# Designing a minibinder against a Knr4/Smi1-like protein

The target is a Knr4/Smi1-like domain-containing protein from Cellulomonas.

Target sequence: MSTPDVSTEFRRLRAHLERLAPGSATTFNPPATAEELERLDEVLDGRTPPELRELLLVANGQDDPSGVHGMLNHLSFCSVDELIRFHRELAAGNRRTPAPQPSAYRWATWSPDWIPVMTADGDALMIDLDPGESGTAGQVFVRPEDPELDPPLADSLGGYLARANELIEAGEYEADDDVVTIVELY

Starting binder sequence: LDFLLEEYREVLKEYMAMKREAFERAQSSSSSSSAEQAARDRARIRQYEREIRELYRMIREARRQ

Backbone model:
């Protein structure tokens, strides 16, 4: 599969949300500022995933405090500040534990190299910068709060968004005014 | 498959309602009894998320057959 342009796929998804889940579509913040992106780079030790930076340059997450207007499924797109807070909370409450190999995952429950993109109370969509022997750097997966990890959903954030758009256009989704849900992508 | 999709829709509605209720409770309180309620709310939300994940797996399997 070709590497989809994440900015293009994100704009396609937002157009779908305007039709299908206007409550979600209206929550996207203005683009992240240079200062916000500098703080993110500092927290992530210069390892901000390029595709995540591209998304944040389009919109600095969603203003969705109740968690019912998520970008996809029940997961809301993190602003820089929300990402930093969540990343720090996970680091404070977790320790890195190796996963048995071979696996798509190097780490069993948490890693500082798992970068949040979307969150809910219990689950987060993550970019994995340090995968296991059978994984791909940049792979996207859902980390549940009680982590029993399913296989990665995509090899990249752009691939994840492209797949979401394909499924929406094929009619393989549920929607109401607040959210689009896609069974295959959770 | 049809009954799995119906169950999924119902569980999702209950989950979203629970999240709205938990958010509203959190906005209106800061006491220690509210912290206990918030912990109970988070636990219930996690339970729904596990049910949703299991329903996703079952629906995907049913579609493959």
């Amino acid at each position: 599969m070709s590497t989809p342009d994440v900015s293009t796929e994100f704009r396609r998804l937002r157009a779908h949300l305007e039709r299908l889940a206007p409550g979600s579509a209206t929550t996207f913040n203005p683009p992240a500022t240079a200062e916000e992106l500098e703080r993110l780079d500092e927290v992530l030790d210069g390892r901000t995933p390029p595709e995540l930076r591209e998304l944040l340059l389009v919109a600095n997450g969603q203003d969705d405090p109740s968690g019912v207007h998520g970008m996809l499924n029940h997961l809301s797109f993190c602003s820089v500040d929300e990402l930093i807070r969540f990343h720090r909370e996970l680091a404070a409450g977790n320790r890195r534990t190796p996963a048995p190999q071979p696996s798509a995952y190097r780490w069993a429950t948490w890693s500082p190299d798992w970068i949040p993109v979307m969150t809910a109370d219990g689950d987060a969509l993550m970019i994995d910068l340090d995968p296991g022997e059978s994984g791909t750097a940049g792979q996207v997966f859902v980390r549940p709060e009680d982590p029993e990890l399913d296989p990665p959903l995509a090899d990249s954030l752009g691939g994840y968004l492209a797949r979401a758009n394909e499924l929406i256009e094929a009619g393989e989704y549920e929607a109401d005014d607040d959210v689009v849900t896609i069974v295959e992508l959770y | 498959l049809d009954f799995l999709l119906e169950e999924y829709r119902e569980v999702l509605k209950e989950y979203m309602a629970m999240k709205r209720e938990a958010f509203e409770r959190a906005q209106s309180s800061s006491s220690s009894s509210s912290a206990e309620q918030a912990a109970r709310d988070r636990a219930r939300i996690r339970q729904y998320e596990r049910e949703i994940r299991e329903l996703y797996r079952m629906i995907r399997e049913a579609r493959r057959q």

All structures and binding effects described here are inferred by computation, not observed in experiments.

## Round 1

Problem: Binder Leu12 grazes target Thr181, and binder Phe23 rests against target Pro65 and Ser66. What do Leu12Phe and Phe23Leu do together?

Solution: The pair ranks worse, so the starting design remains the running best. Phe12 meets target Val179 and Thr181, while Leu23 trades target Pro65 for Val68. Binder Tyr8 loses its hydrogen bond to Thr181, perhaps crowded by the new ring, though either mutation could be responsible for the result.

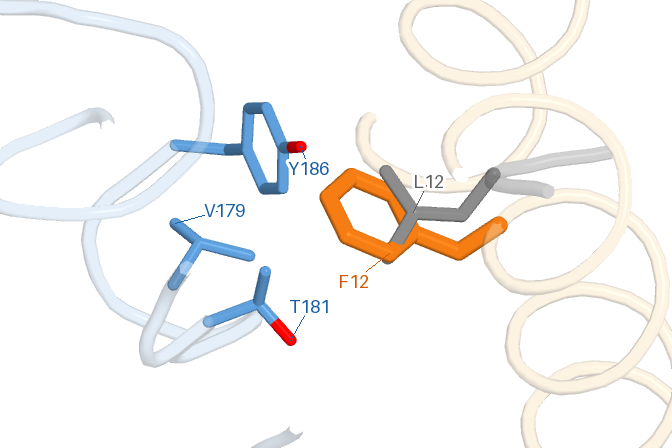
Leu12Phe, with the old side chain gray, the new one orange, and target Val179, Thr181 and Tyr186 blue. Only one of the repeated predictions is pictured each time, with dashes for its possible hydrogen bonds; a bond that most other predictions lack is treated as absent in the text.

## Round 2

Problem: Phe23His alone changes the ring lying against target Pro65 and Ser66. How does it fare?

Solution: Predicted binding is reduced, and the mutation is dropped. The variant cannot be placed reliably, but a smaller, more polar ring may suit the proline less well.

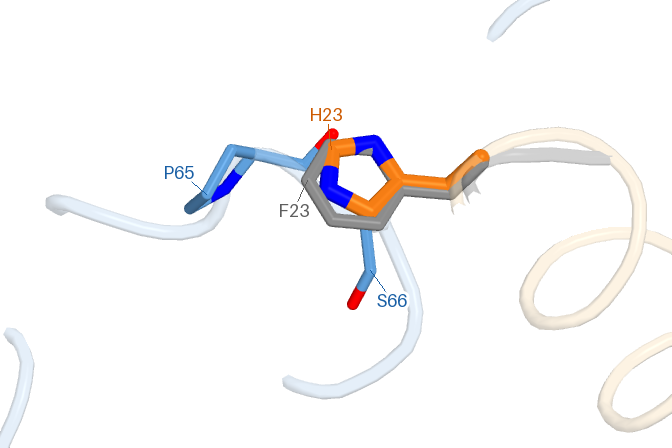
Phe23His, overlaid on the earlier pose, with target Pro65 and Ser66.

## Round 3

Problem: Binder Arg50 forms a salt bridge with target Asp146. What follows from Arg50Asp?

Solution: It is expected to reduce affinity, so Arg50 stays. Asp50 makes no lasting contact, and the charge reversal probably turns attraction into repulsion.

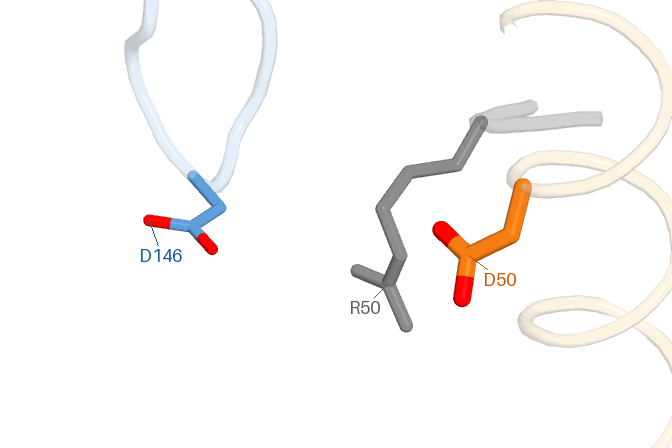
Arg50Asp with target Asp146.

## Round 4

Problem: Binder Met16 touches target Val68 and His74. Binder Glu49 hydrogen-bonds to the backbone of target Gly122, near the like charge of Asp123. What is the effect of Met16Lys with Glu49Asp?

Solution: The pair is predicted to boost binding and becomes the running best. Lys16 keeps the Val68 contact and adds salt bridges to target Asp176 and Asp178. Asp49, still near Asp123, hydrogen-bonds to target Tyr186. Binder Arg42 and Arg46 gain salt bridges to target Glu145 and Asp123, respectively. Better charge pairing is a likely reason, but neither mutation is tested alone.

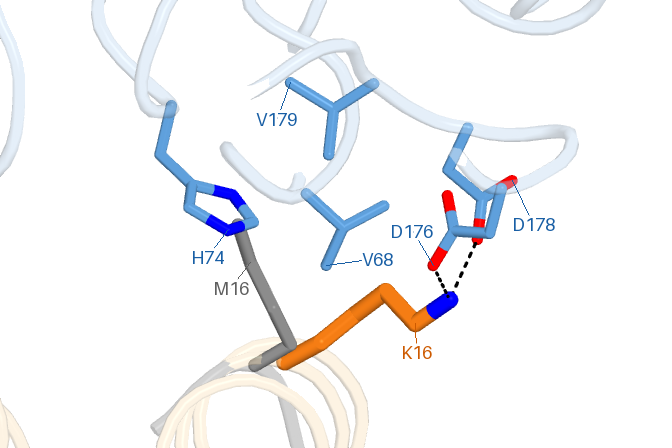
Met16Lys with target Val68, His74, Asp176, Asp178 and Val179.

## Round 5

Problem: Binder Arg53 now pairs with target Asp123 and leans on Pro144 and Tyr186. How does Arg53Tyr compare?

Solution: It ranks far worse and is set aside. No dependable pose emerges, although the lost positive charge near Asp123 is a plausible cause.

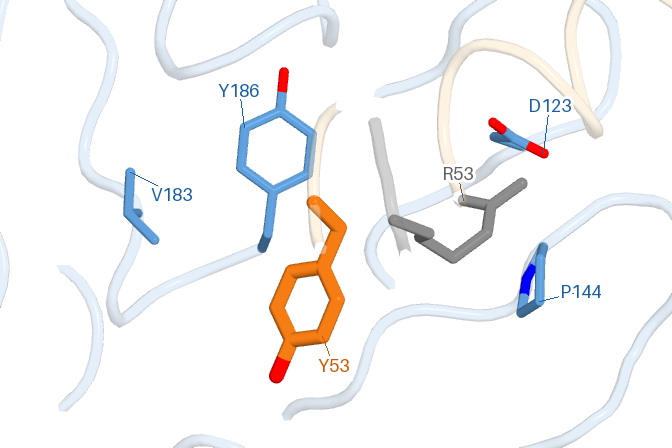
Arg53Tyr with target Asp123, Pro144, Val183 and Tyr186.

## Round 6

Problem: Binder Arg60 only brushes target Val183 and Glu184, while binder Arg63 forms a salt bridge with Glu184. What happens with Arg60Tyr and Arg63Lys?

Solution: Predicted binding is improved, and both mutations join the running best. In a shifted pose, Tyr60 hydrogen-bonds to target Glu172 and lies against it, Glu174 and Val183. Lys63 makes a salt bridge with Glu174. The ring may cover this surface better while lysine preserves charge pairing, but their contributions cannot be separated.

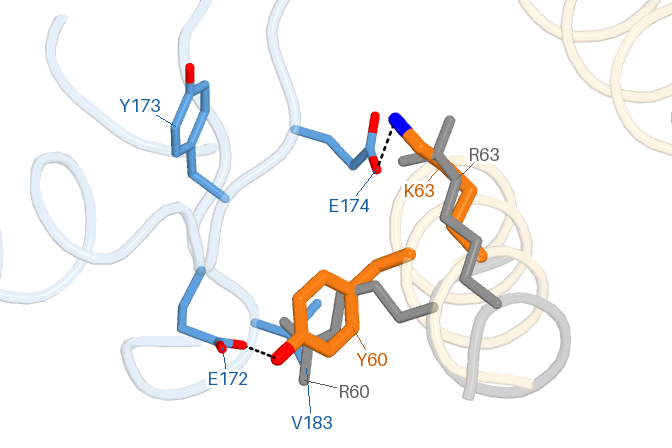
Arg60Tyr and Arg63Lys, with the old binder overlaid on the new pose, beside target Glu172, Tyr173, Glu174 and Val183.

## Round 7

Problem: Binder Arg53 now contacts target His74 and Tyr186, hydrogen-bonding to the first and, through its backbone, to the second. It still pairs with target Asp123. What does Arg53Ser do?

Solution: The mutation is predicted to be highly damaging and is not kept. Its pose is uncertain, but serine presumably lacks the reach and charge this site favors.

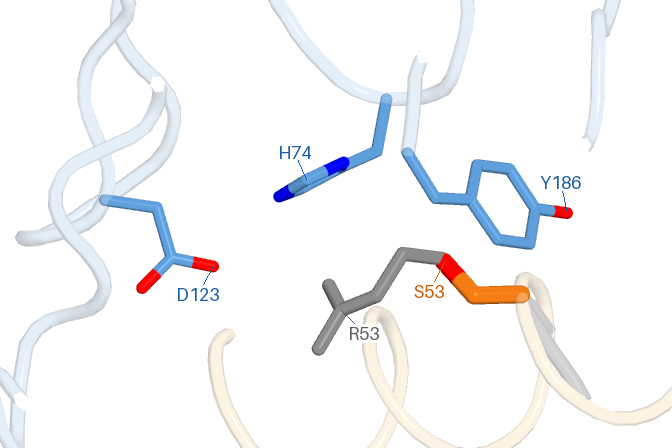
Arg53Ser, overlaid on the earlier pose, with target His74, Asp123 and Tyr186.

## Round 8

Problem: Binder Phe23 covers target Pro65, Ser66 and Gly67. Binder Arg46 touches target Asp121 and forms a salt bridge with Glu145. How do Phe23Gln and Arg46Lys fare?

Solution: They are expected to reduce affinity sharply, leaving the running best unchanged. Without a reliable pose, contacts cannot explain the result. Losing the aromatic ring, arginine's broad charged group, or both could matter.

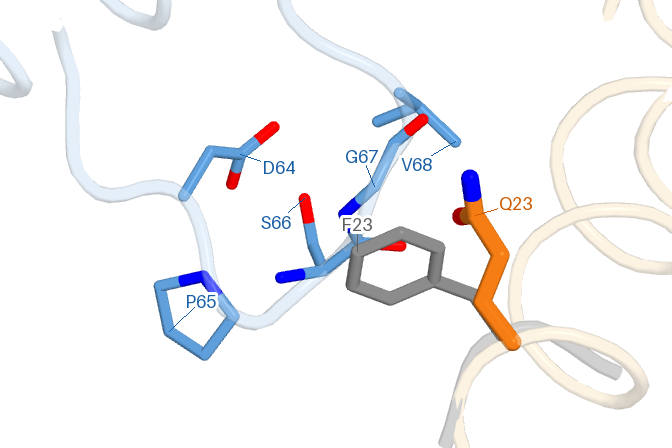
Phe23Gln, overlaid on the earlier pose, with target Asp64, Pro65, Ser66, Gly67 and Val68.

## Round 9

Problem: Binder Lys19 hydrogen-bonds to the backbone of target Gly67, and binder Arg53 engages target His74, Asp123 and Tyr186. What comes of Lys19Gln with Arg53Thr?

Solution: This variant ranks far worse and is discarded. It adopts a different pose, with Gln19 hydrogen-bonded to target Tyr186 and Thr53 to His74. The Asp123 salt bridge at position 53 is gone, and removing positive charge from both helices may undermine the earlier arrangement.

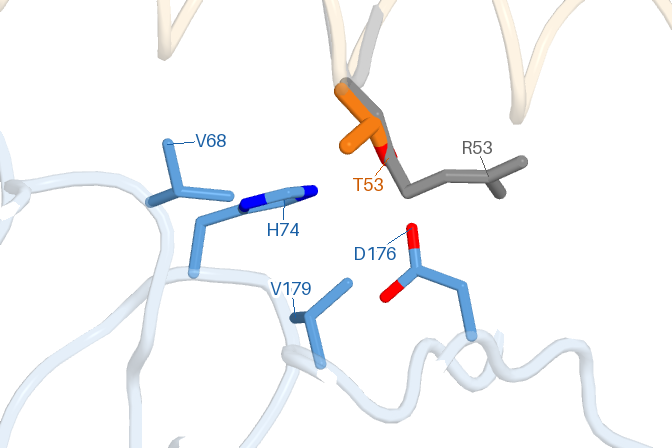
Arg53Thr, with the old binder overlaid on the new pose, beside target Val68, His74, Asp176 and Val179.

## Round 10

Problem: Binder Arg42 lies against target Asp121, and binder Lys63 pairs with target Glu174. What do Arg42His and Lys63Phe do?

Solution: Together they are predicted to diminish binding greatly, so neither is retained. The binder's placement is unresolved. Both mutations remove positive charge beside acidic residues, which may account for the loss.

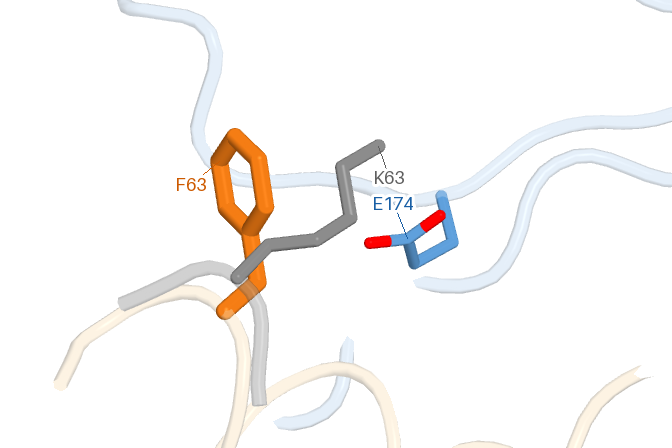
Lys63Phe with target Glu174.

## Round 11

Problem: Binder Lys19 bonds to the backbone of target Gly67, while binder Gln27 scarcely reaches target Pro65. How does Lys19Glu with Gln27Thr compare?

Solution: Predicted binding is greatly reduced, and the running best stands. There is no trustworthy pose to inspect. Glutamate cannot donate lysine's hydrogen bond and may be repelled by this acidic target, although Thr27 could also contribute.

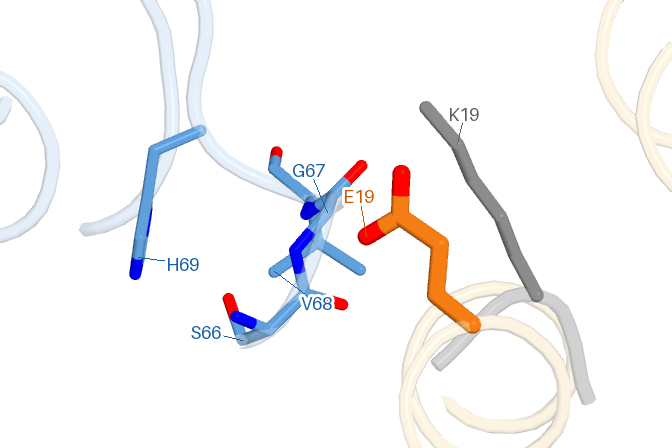
Lys19Glu, overlaid on the earlier pose, with target Ser66, Gly67, Val68 and His69.

## Round 12

Problem: Binder Leu5 has no consistent contact with the target. What is the effect of Leu5Trp?

Solution: It is expected to enhance affinity and enters the running best. The pose shifts, and Trp5 settles against target Glu174 and Thr181. Binder Tyr8 gains a hydrogen bond to Thr181 and binder Tyr15 meets target His74, while some contacts elsewhere lapse. The large indole probably reaches a strand surface that leucine cannot.

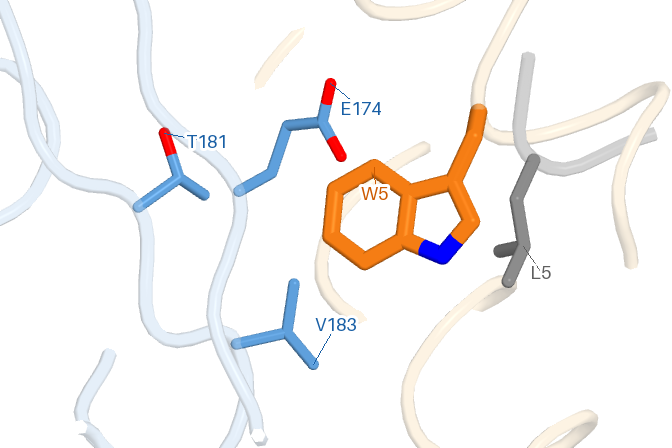
Leu5Trp, with the old binder overlaid on the new pose, beside target Glu174, Thr181 and Val183.

## Round 13

Problem: Binder Arg9 forms a salt bridge with target Glu174. What follows from Arg9Tyr?

Solution: The design ranks far worse, so Arg9 stays. In a shifted pose, Tyr9 only skims target Ala175 and Asp176. Binder Trp5 loses its contacts and binder Tyr8 its hydrogen bond to target Thr181, suggesting that the salt bridge holds this end of the helix in place.

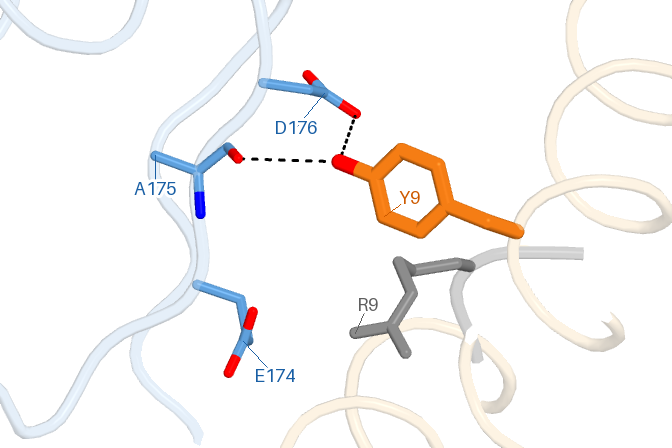
Arg9Tyr with target Glu174, Ala175 and Asp176.

## Round 14

Problem: Binder Lys19 now pairs with target Asp121 as well as bonding to the Gly67 backbone. How does Lys19Ser fare?

Solution: It is predicted to diminish binding and is dropped. Ser19 makes only glancing contact with target Ser66 and Val68. A short, neutral side chain apparently cannot link the two loops as lysine does.

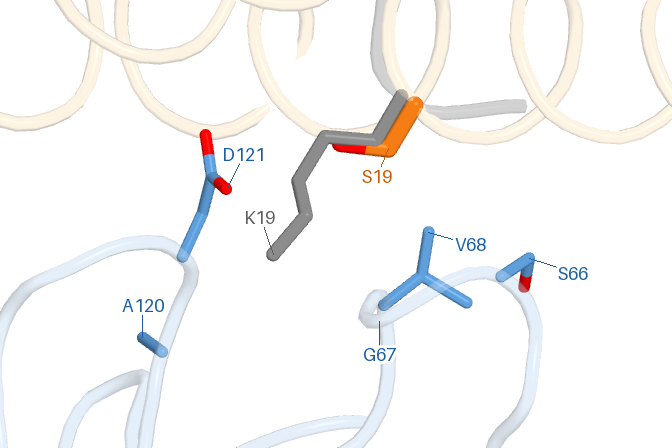
Lys19Ser with target Ser66, Gly67, Val68, Ala120 and Asp121.

## Round 15

Problem: Binder Lys16 touches target Val68 and forms salt bridges with Asp176 and Asp178. What does Lys16Val do?

Solution: Predicted binding is strongly reduced, and Lys16 is kept. Val16 still touches Val68, but the salt bridges vanish, as does the hydrogen bond from binder Tyr56 to the backbone of target His74. With round 4, this suggests that hydrophobic contact alone is a poor substitute for positive charge here.

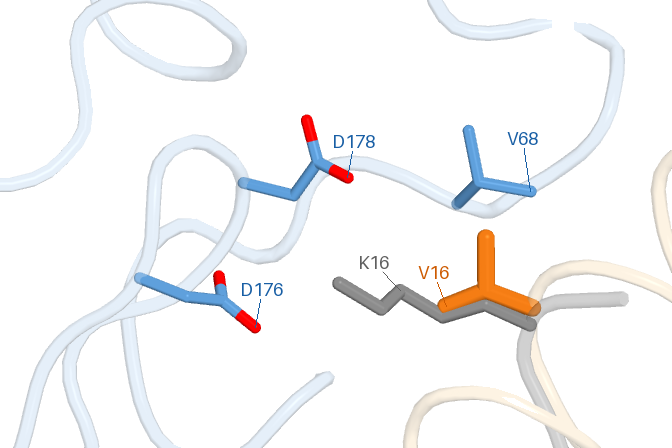
Lys16Val with target Val68, Asp176 and Asp178.

## The best design

The overall best comes from round 12 and carries Leu5Trp, Met16Lys, Glu49Asp, Arg60Tyr and Arg63Lys. It ranks far better than the start, and its interface is predicted with confidence.

Final binder sequence: LDFLWEEYREVLKEYKAMKREAFERAQSSSSSSSAEQAARDRARIRQYDREIRELYRMIYEAKRQ

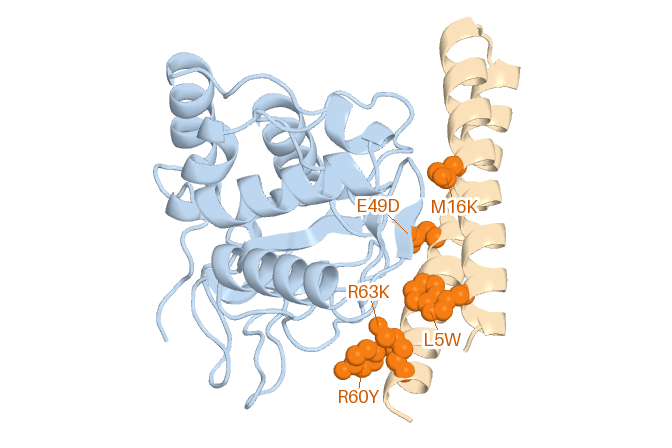
The final complex, with the target pale blue, the binder pale orange, and side chains that differ from the start as orange spheres.

## What this target wants

The predictions favor long, positive side chains facing the target's acidic surface. On the binder's first helix, Arg9 pairs with target Glu174, Lys16 with target Asp176 and Asp178, and Lys19 with target Asp121. On the second, Arg42, Arg46, Arg57 and Lys63 also form salt bridges, though none is tested alone. Arginine is favored at binder positions 50 and 53 too, even though their earlier salt bridges are absent from the final model.

Aromatic residues are favored where they have a surface to cover: binder Trp5 on target Glu174 and Thr181, and binder Phe23 on target Pro65 and Ser66. Binder Tyr8, Tyr15, Tyr56 and Tyr60 add modelled contacts around target His74, Thr181 and Val183.

The predictions argue against acidic residues at binder positions 19 and 50, short neutral ones at 16, 19 and 53, and smaller or more polar replacements for Phe23. They also disfavor trading a salt-bridging arginine for a ring, as at positions 9 and 53. The aromatic mutations that are carried forward both replace residues that had little contact to lose.